# Reshaping a minibinder against an ABM domain-containing protein

The target was an ABM domain-containing protein from Bacteroidota, possibly one domain of a longer chain. Its binding site was largely helical, with hydrophobic side chains set among charged ones.

Target sequence: MYTHIVSFKVKEGEGITFVELQKFEELTEAKPAGLDHFHIFKDRNEKNRYFLVEYWNSKEDKDRVESSKEHHLFHEHRKLIIDQKYETYECDVII

Starting binder, a helical minibinder of 94 residues: MTEAEKIIEKMKRLGEKIVKLLDRNPDDLSEDEIEEAEDDIKELARIFRNNYRILAEEGSEEDREKLLSQLYSDYIKLVRKYPQVLKLLRRRNQ

Structure prediction before any mutation:
Amino acid sequence: MYTHIVSFKVKEGEGITFVELQKFEELTEAKPAGLDHFHIFKDRNEKNRYFLVEYWNSKEDKDRVESSKEHHLFHEHRKLIIDQKYETYECDVII
Amino acid sequence: MTEAEKIIEKMKRLGEKIVKLLDRNPDDLSEDEIEEAEDDIKELARIFRNNYRILAEEGSEEDREKLLSQLYSDYIKLVRKYPQVLKLLRRRNQ
């Protein structure tokens, strides 16, 4: 199972919007295309820091979604509510 | 009319209904009307999700992009204007 992890800094006051928009995309586009499940974490200490952990059936499914024009449109909407610079990690599940 | 064109036409009609609701003054909308807008957005997303492959194979790329852009835009607008109503509805959907 292939894991994609993203750290976001969300703009002040946009926390609810971010969680809802991200959940909406995961359920509407990613799940039908091969996402197995996901979690959104809010950092307990750093204000407006969120983490997304996605578990994909395959790296190929995740790459296909990420290269799609539909996903690019999602990114354009999401950048209205996040700082544009964020960190990503791509991992294998070990256990 | 192709199956993809029929699905897109249905989605466009629902999208127009959502826009009409969300363009009204927030102070004029009842909680029931706000809930209706959320239900319509969720239904539009469900139609897109359930028909993803046929829309990708038979539908126009331009129509898919426009509908998704509108869907994301409408959902952001709803969440920004009416966060209390959305939060309440989520508590009920345990």
């Amino acid at each position: 199972m292939y894991t994609h992890i993203v750290s976001f800094k969300v703009k002040e006051g946009e926390g609810i919007t971010f969680v809802e928009l991200q959940k909406f995309e995961e359920l509407t586009e990613a799940k039908p295309a091969g996402l197995d499940h996901f979690h959104i974490f809010k950092d307990r200490n750093e204000k407006n820091r969120y983490f997304l952990v996605e578990y994909w059936n395959s790296k190929e499914d995740k790459d296909r979604v990420e290269s799609s024009k539909e996903h690019h449109l999602f990114h354009e909407h999401r950048k209205l509510i996040i700082d544009q610079k964020y960190e990503t990690y791509e991992c294998d599940v070990i256990i | 009319m192709t199956e993809a064109e029929k699905i897109i036409e249905k989605m466009k009609r629902l999208g127009e209904k959502i826009v009409k609701l969300l363009d009204r003054n927030p102070d004029d909308l009842s909680e029931d009307e706000i809930e209706e807008a959320e239900d319509d957005i969720k239904e539009l997303a469900r139609i897109f999700r359930n028909n993803y492959r046929i829309l990708a194979e038979e539908g126009s790329e331009e129509d898919r992009e426009k509908l998704l852009s509108q869907l994301y835009s409408d959902y952001i607008k709803l969440v920004r204007k009416y966060p209390q109503v959305l939060k309440l509805l989520r508590r009920r959907n345990q």

All structures and effects below came from computer prediction, and none was confirmed by experiment. Each design made substitutions in the working design, the best binder up to that point, and was compared with it.

## Along the third helix

The first design was Ala56Met + Arg80Ala. Binder Ala56 had no stable contact, while Arg80 formed a salt bridge with target Glu14. The pair was predicted to impair binding severely and was dropped. No reliable complex emerged, perhaps because the bridge was gone, though neither substitution was tested alone.

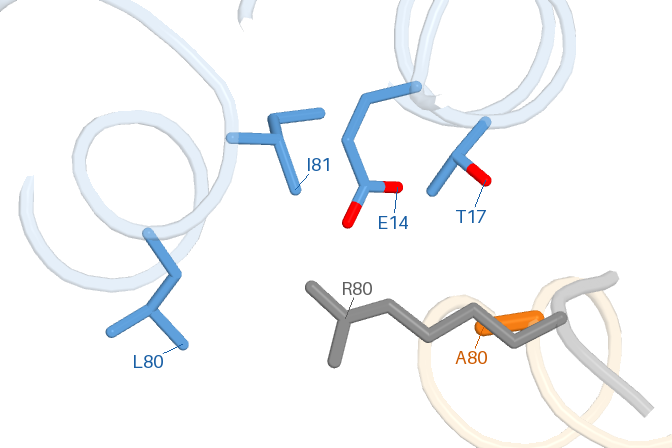
Arg80Ala overlaid on the earlier pose near target Glu14 and Leu80, with the old side chain gray, the new one orange and target residues blue. These views use one predicted model apiece and draw its polar contacts as dashes; some don't hold up in repeat predictions, and the text doesn't count them.

Tyr75Ile replaced a ring that hydrogen-bonded to target Glu20 and lay against Phe24. The variant was predicted to associate more readily and became the working design. Isoleucine touched both residues without the hydrogen bond, and binder Glu38 gained a salt bridge to target Lys23. The smaller side chain may have let the helices settle closer.

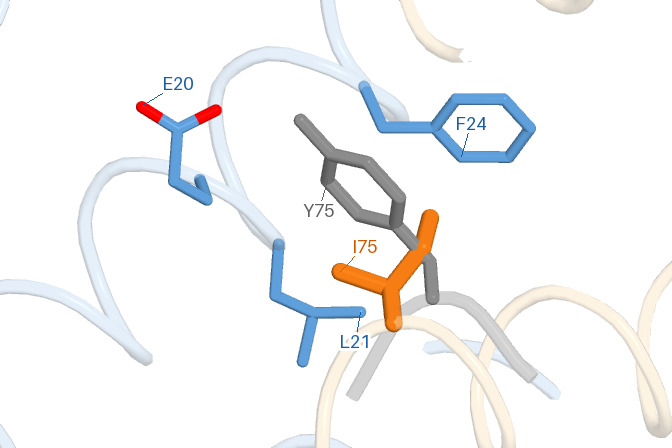
Tyr75Ile beside target Glu20, Leu21 and Phe24.

Next came Phe48Tyr + Tyr52Val + Glu65Leu. Binder Phe48 rested on target Thr28, Tyr52 had no lasting partner, and Glu65 touched target Lys69. Compared with the working design, these produced tighter predicted binding and were kept. Tyr48 stayed on target Thr28, Val52 reached Pro32, and Leu65 covered Lys69, Glu70 and Leu73. Broader nonpolar contact plausibly helped, although the credit could not be divided.

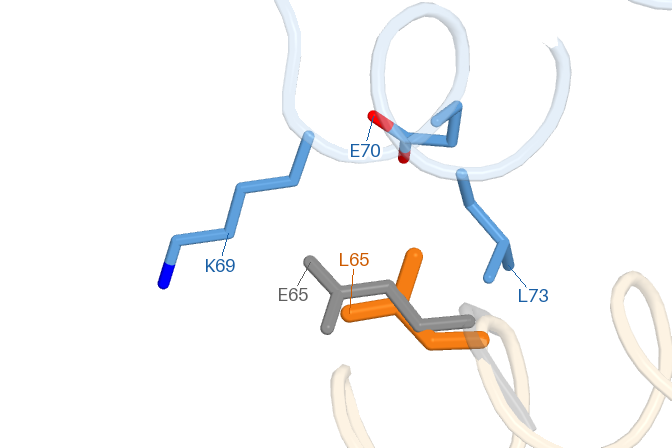
Glu65Leu beside target Lys69, Glu70 and Leu73.

Arg64Tyr changed the binder's salt-bridge partner for target Glu70. It was predicted to impair binding greatly and was discarded. Tyrosine only grazed the glutamate, suggesting that a neutral ring could not replace the positive charge.

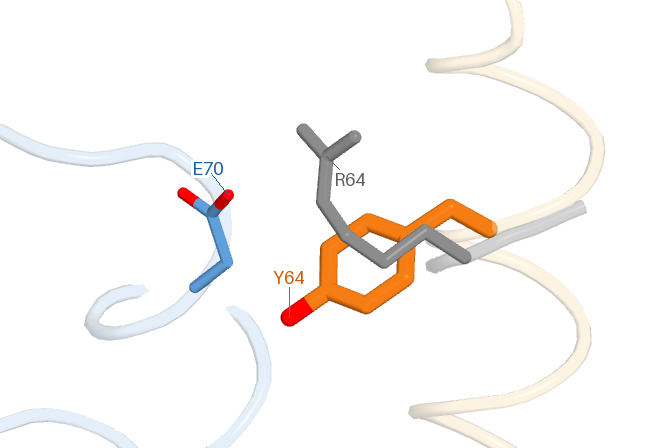
Arg64Tyr beside target Glu70.

## Around target Glu20 to Glu29

In Glu61Leu + Leu68Lys + Asn93Tyr, the original Glu61 bridged to target Lys69, Leu68 leaned on target Glu70, and Asn93 had no regular contact. The variant was expected to associate far less readily and was set aside. Lys68 paired with target Glu25 and Glu29, and Tyr93 hydrogen-bonded to Glu20 and Lys23. However, Leu61 hardly reached the target and binder Glu38 lost its bridge, so the losses may have outweighed the gains.

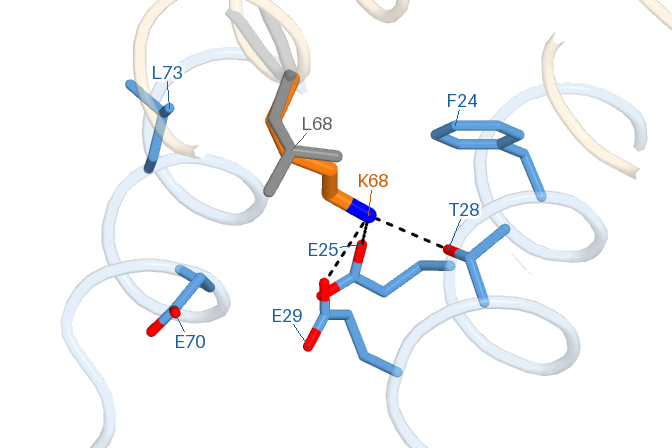
Leu68Lys among target Glu25, Thr28, Glu29 and Glu70.

Ile41Tyr + Tyr48Trp enlarged the residues touching target Phe24 and Thr28, respectively. The pair produced much looser predicted binding and was rejected. The binder shifted, with Trp48 still on target Thr28 and Tyr41 just brushing Glu20. The combined bulk may have been hard to accommodate.

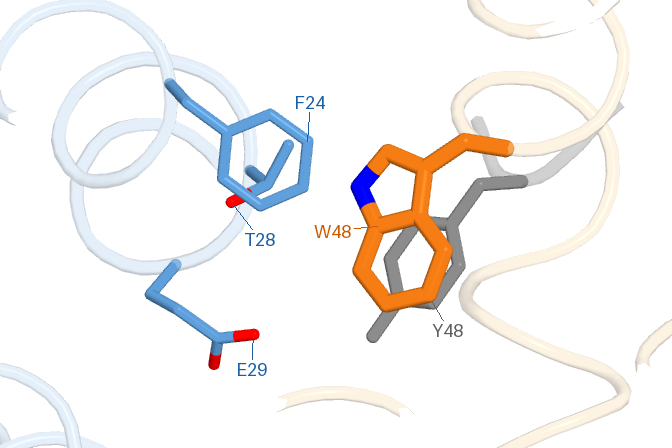
Tyr48Trp near target Phe24, Thr28 and Glu29, with the old binder overlaid on the new pose.

Leu21Phe + Ile41Tyr + Leu68Lys + Asn93Tyr followed. Binder Leu21 and Asn93 had no steady partners, while Ile41 touched target Phe24 and Leu68 touched Glu70. This set was predicted to improve binding and was adopted. Tyr41 hydrogen-bonded to target Glu20, and Lys68 bridged to Glu25 and Glu29, a likely good match for that acidic patch. Binder Phe21 stayed off the interface, and Tyr93 skimmed target Lys23. Three of these substitutions had appeared in rejected designs, so their value seemed to depend on the accompanying changes.

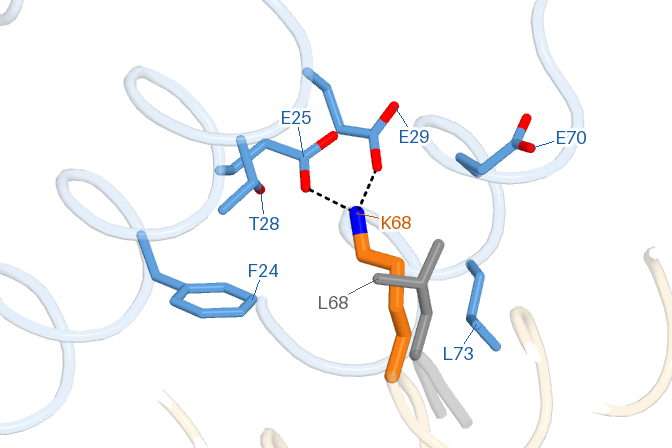
Leu68Lys beside target Phe24, Glu25, Thr28 and Glu29.

Tyr41Ile + Tyr72Lys + Arg80Lys altered residues hydrogen-bonded to target Glu20, Glu25 and the Leu80 backbone, respectively. Tyr72 also nestled among target Leu21, Phe24, Phe74 and His77, and Arg80 bridged to Glu14. The variant was predicted to associate much less readily and was dropped. It could not be placed with confidence. Putting a charge into the ring's largely hydrophobic pocket was one possible cause.

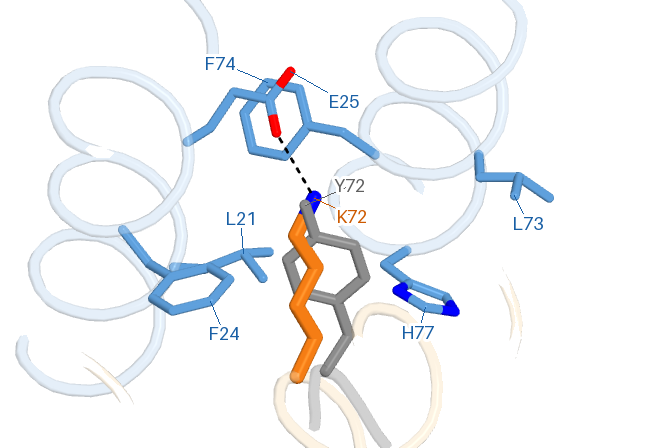
Tyr72Lys among target Leu21, Phe24, Phe74 and His77.

## The rim of the interface

Ala56Glu added charge at a position without stable target contact. It produced roughly equivalent predicted binding, and alanine was retained. Glu56 sat near the like-charged target Glu29, perhaps exposed enough for water to soften the repulsion.

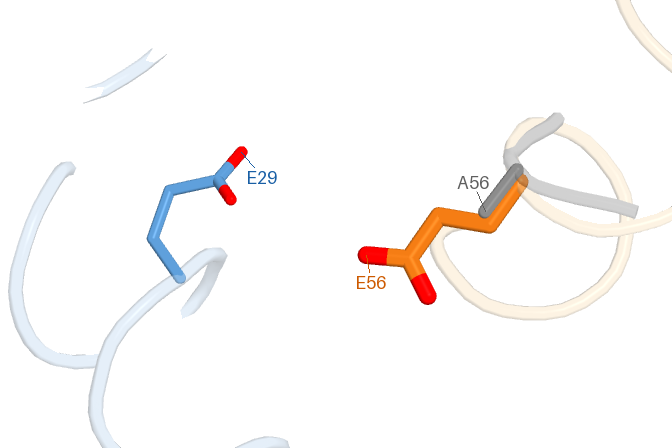
Ala56Glu near target Glu29.

Ser60Thr + Leu86Lys changed a loop residue with no target partner and a leucine touching target Ile16 and Glu20. The pair was predicted to improve binding and was carried forward. Thr60 remained unengaged, while Lys86 kept contact with target Ile16 and hydrogen-bonded to the Gly13 backbone. Binder Lys68 also gained contacts with target Phe24 and Thr28. These additions may have contributed, but neither substitution was isolated.

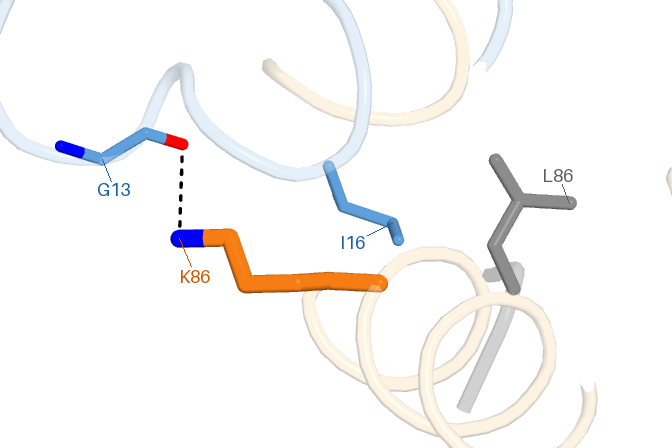
Leu86Lys near target Gly13 and Ile16, with the old binder overlaid on the new pose.

## The central aromatic pocket

In Tyr41Met + Leu71Phe + Tyr72Lys + Arg92Glu, the original Tyr41 touched target Glu20, Leu71 lay on Phe24, Tyr72 filled the pocket, and Arg92 grazed Glu20. The variant was expected to associate far less readily and was discarded. Again no dependable complex formed. Both designs containing Lys72 had also replaced Tyr41, so the blame remained uncertain.

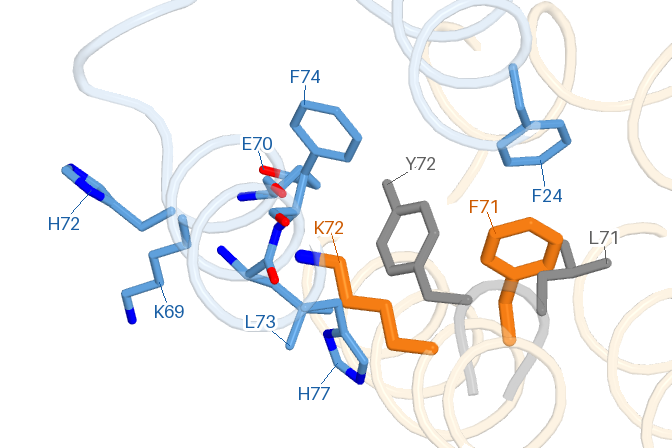
Tyr72Lys + Leu71Phe overlaid on the earlier pose near target Phe24, Leu73, Phe74 and His77.

Tyr48Ile + Tyr72Trp exchanged the ring on target Phe24 and Thr28 and the ring in the pocket. Together they produced much looser predicted binding and were rejected. Ile48 kept its partners, and Trp72 added target Glu70 while preserving the hydrogen bond to Glu25. Binder Arg49 and Glu61 lost interactions, but the contacts did not readily explain so large a drop.

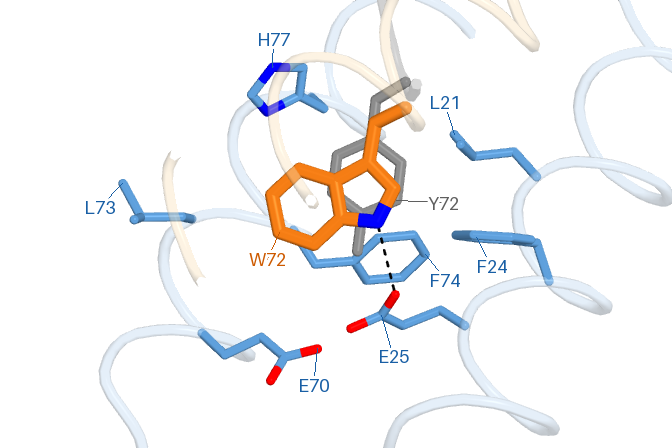
Tyr72Trp among target Leu21, Phe24, Glu25, Phe74 and His77.

## The flanks of the pocket

Ser69Gly + Arg90Glu replaced residues resting on target Leu73 and Ile16, respectively. The pair was predicted to improve binding and joined the working design. Gly69 only skimmed target Leu73 and His77, Glu90 stayed on Ile16, and binder Lys86 lost its backbone hydrogen bond. The contacts offered no clear reason for the gain.

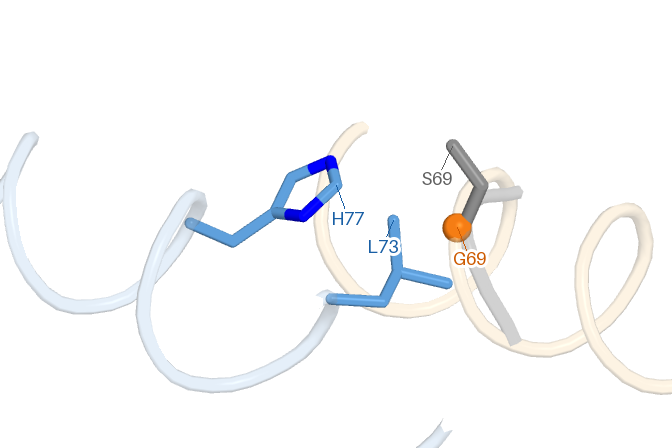
Ser69Gly near target Leu73 and His77.

Val52Leu lengthened a side chain touching target Thr28 and Pro32. The variant was predicted to associate much less readily and was dropped. Leucine missed Pro32, as the original tyrosine had, suggesting that compact valine fitted this spot better.

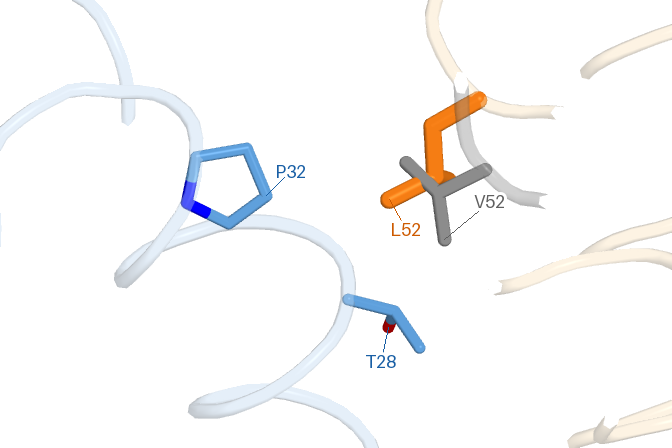
Val52Leu beside target Thr28 and Pro32.

Leu65Met changed the residue covering target Lys69, Glu70 and Leu73. It produced about equivalent predicted binding, so leucine stayed. Methionine covered the same residues, probably because it was similarly sized and nonpolar. Binder Glu61 lost its bridge to target Lys69 without apparent cost.

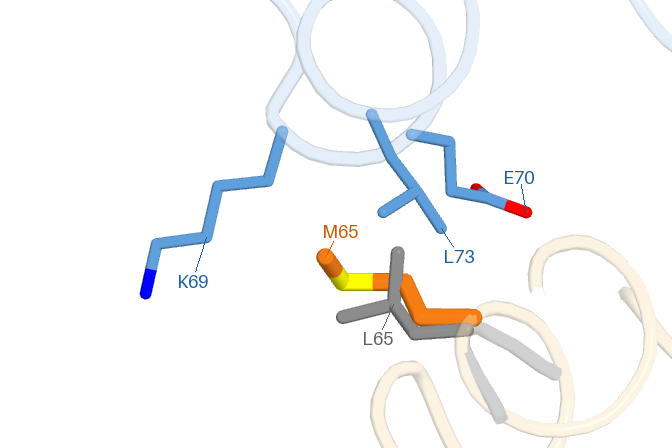
Leu65Met beside target Lys69, Glu70 and Leu73.

Leu65Arg + Leu71Trp altered that same leucine and the one on target Phe24. The pair was predicted to impair binding sharply and was set aside. Arg65 scarcely met its neighbors, while Trp71 touched target Leu21 as well as Phe24. Lost nonpolar coverage or crowding by tryptophan could have been responsible.

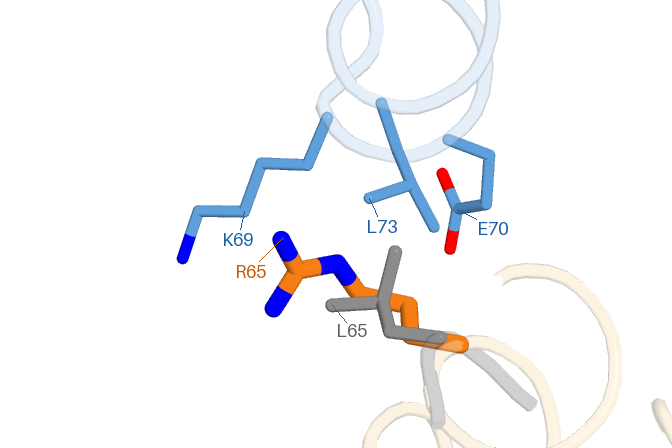
Leu65Arg near target Lys69, Glu70 and Leu73.

## Across the binding face

Arg64Gly + Arg80Leu + Glu90Asp changed the arginines bridging to target Glu70 and Glu14, plus the glutamate on Ile16. The variant was expected to associate far less readily and was discarded. No trustworthy arrangement was found, plausibly because both salt bridges had been removed.

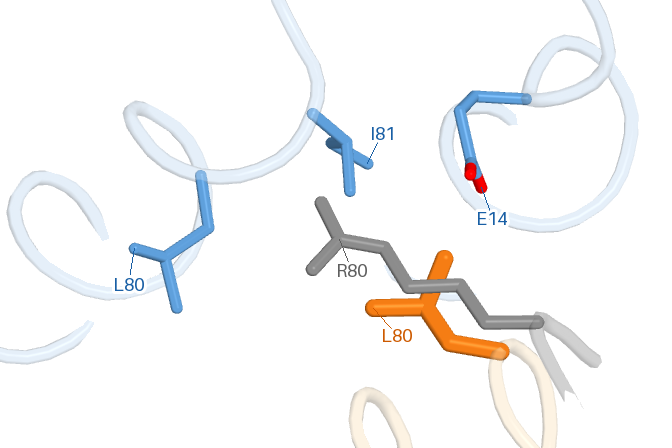
Arg80Leu near target Glu14, Leu80 and Ile81.

In Ala45Val + Arg49Lys + Tyr72Pro + Ile75Phe, the original Ala45 touched target Phe24, Arg49 touched Thr28, Tyr72 occupied the pocket, and Ile75 touched Leu21. The set produced much looser predicted binding and was rejected. Val45 and Lys49 kept their partners, and Phe75 spread over target Thr17, Glu20 and Leu21, but Pro72 retained only His77. Proline probably left the pocket underfilled and may have distorted the helix.

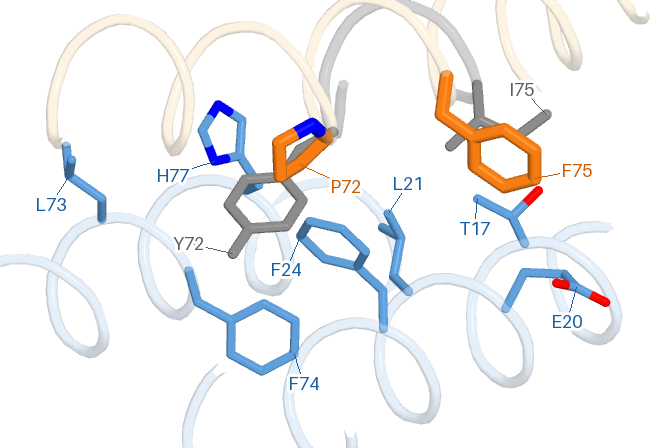
Tyr72Pro + Ile75Phe near target Leu21, Phe24, Phe74 and His77.

## What the target wanted

The best design was the one completed by Ser69Gly + Arg90Glu. It had a confidently modelled interface and was predicted to bind far better than the starting binder.

Final sequence: MTEAEKIIEKMKRLGEKIVKFLDRNPDDLSEDEIEEAEDDYKELARIYRNNVRILAEEGTEEDRLKLKGQLYSDIIKLVRKYPQVKKLLERRYQ

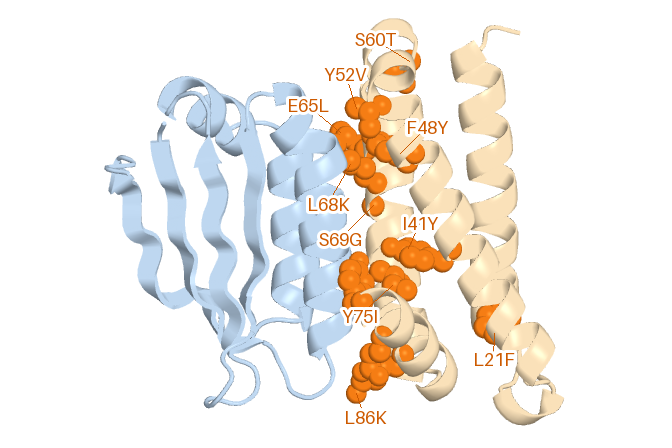
The final complex, with the target pale blue, the binder pale orange and side chains that differ from the start as orange spheres.

The predictions favored a hydrophobic center, with binder Tyr72 among target Leu21, Phe24, Leu73, Phe74 and His77, its hydroxyl available to Glu25. Around it they favored modestly sized nonpolar binder residues: Val52 against target Pro32, Ile75 against Leu21, and leucine or methionine at 65 over Leu73.

The target's glutamates were served by binder Arg64 at Glu70, Arg80 at Glu14, Lys68 at Glu25 and Glu29, and Tyr41 and Tyr93 at Glu20. Among these binder residues, only Arg64 was tested alone.

The clearest things to avoid were tyrosine at binder position 64 and leucine at 52. Every design that replaced Tyr72 or Arg80, or put a large ring at 71, also had much weaker predicted binding, although other substitutions always came with those changes.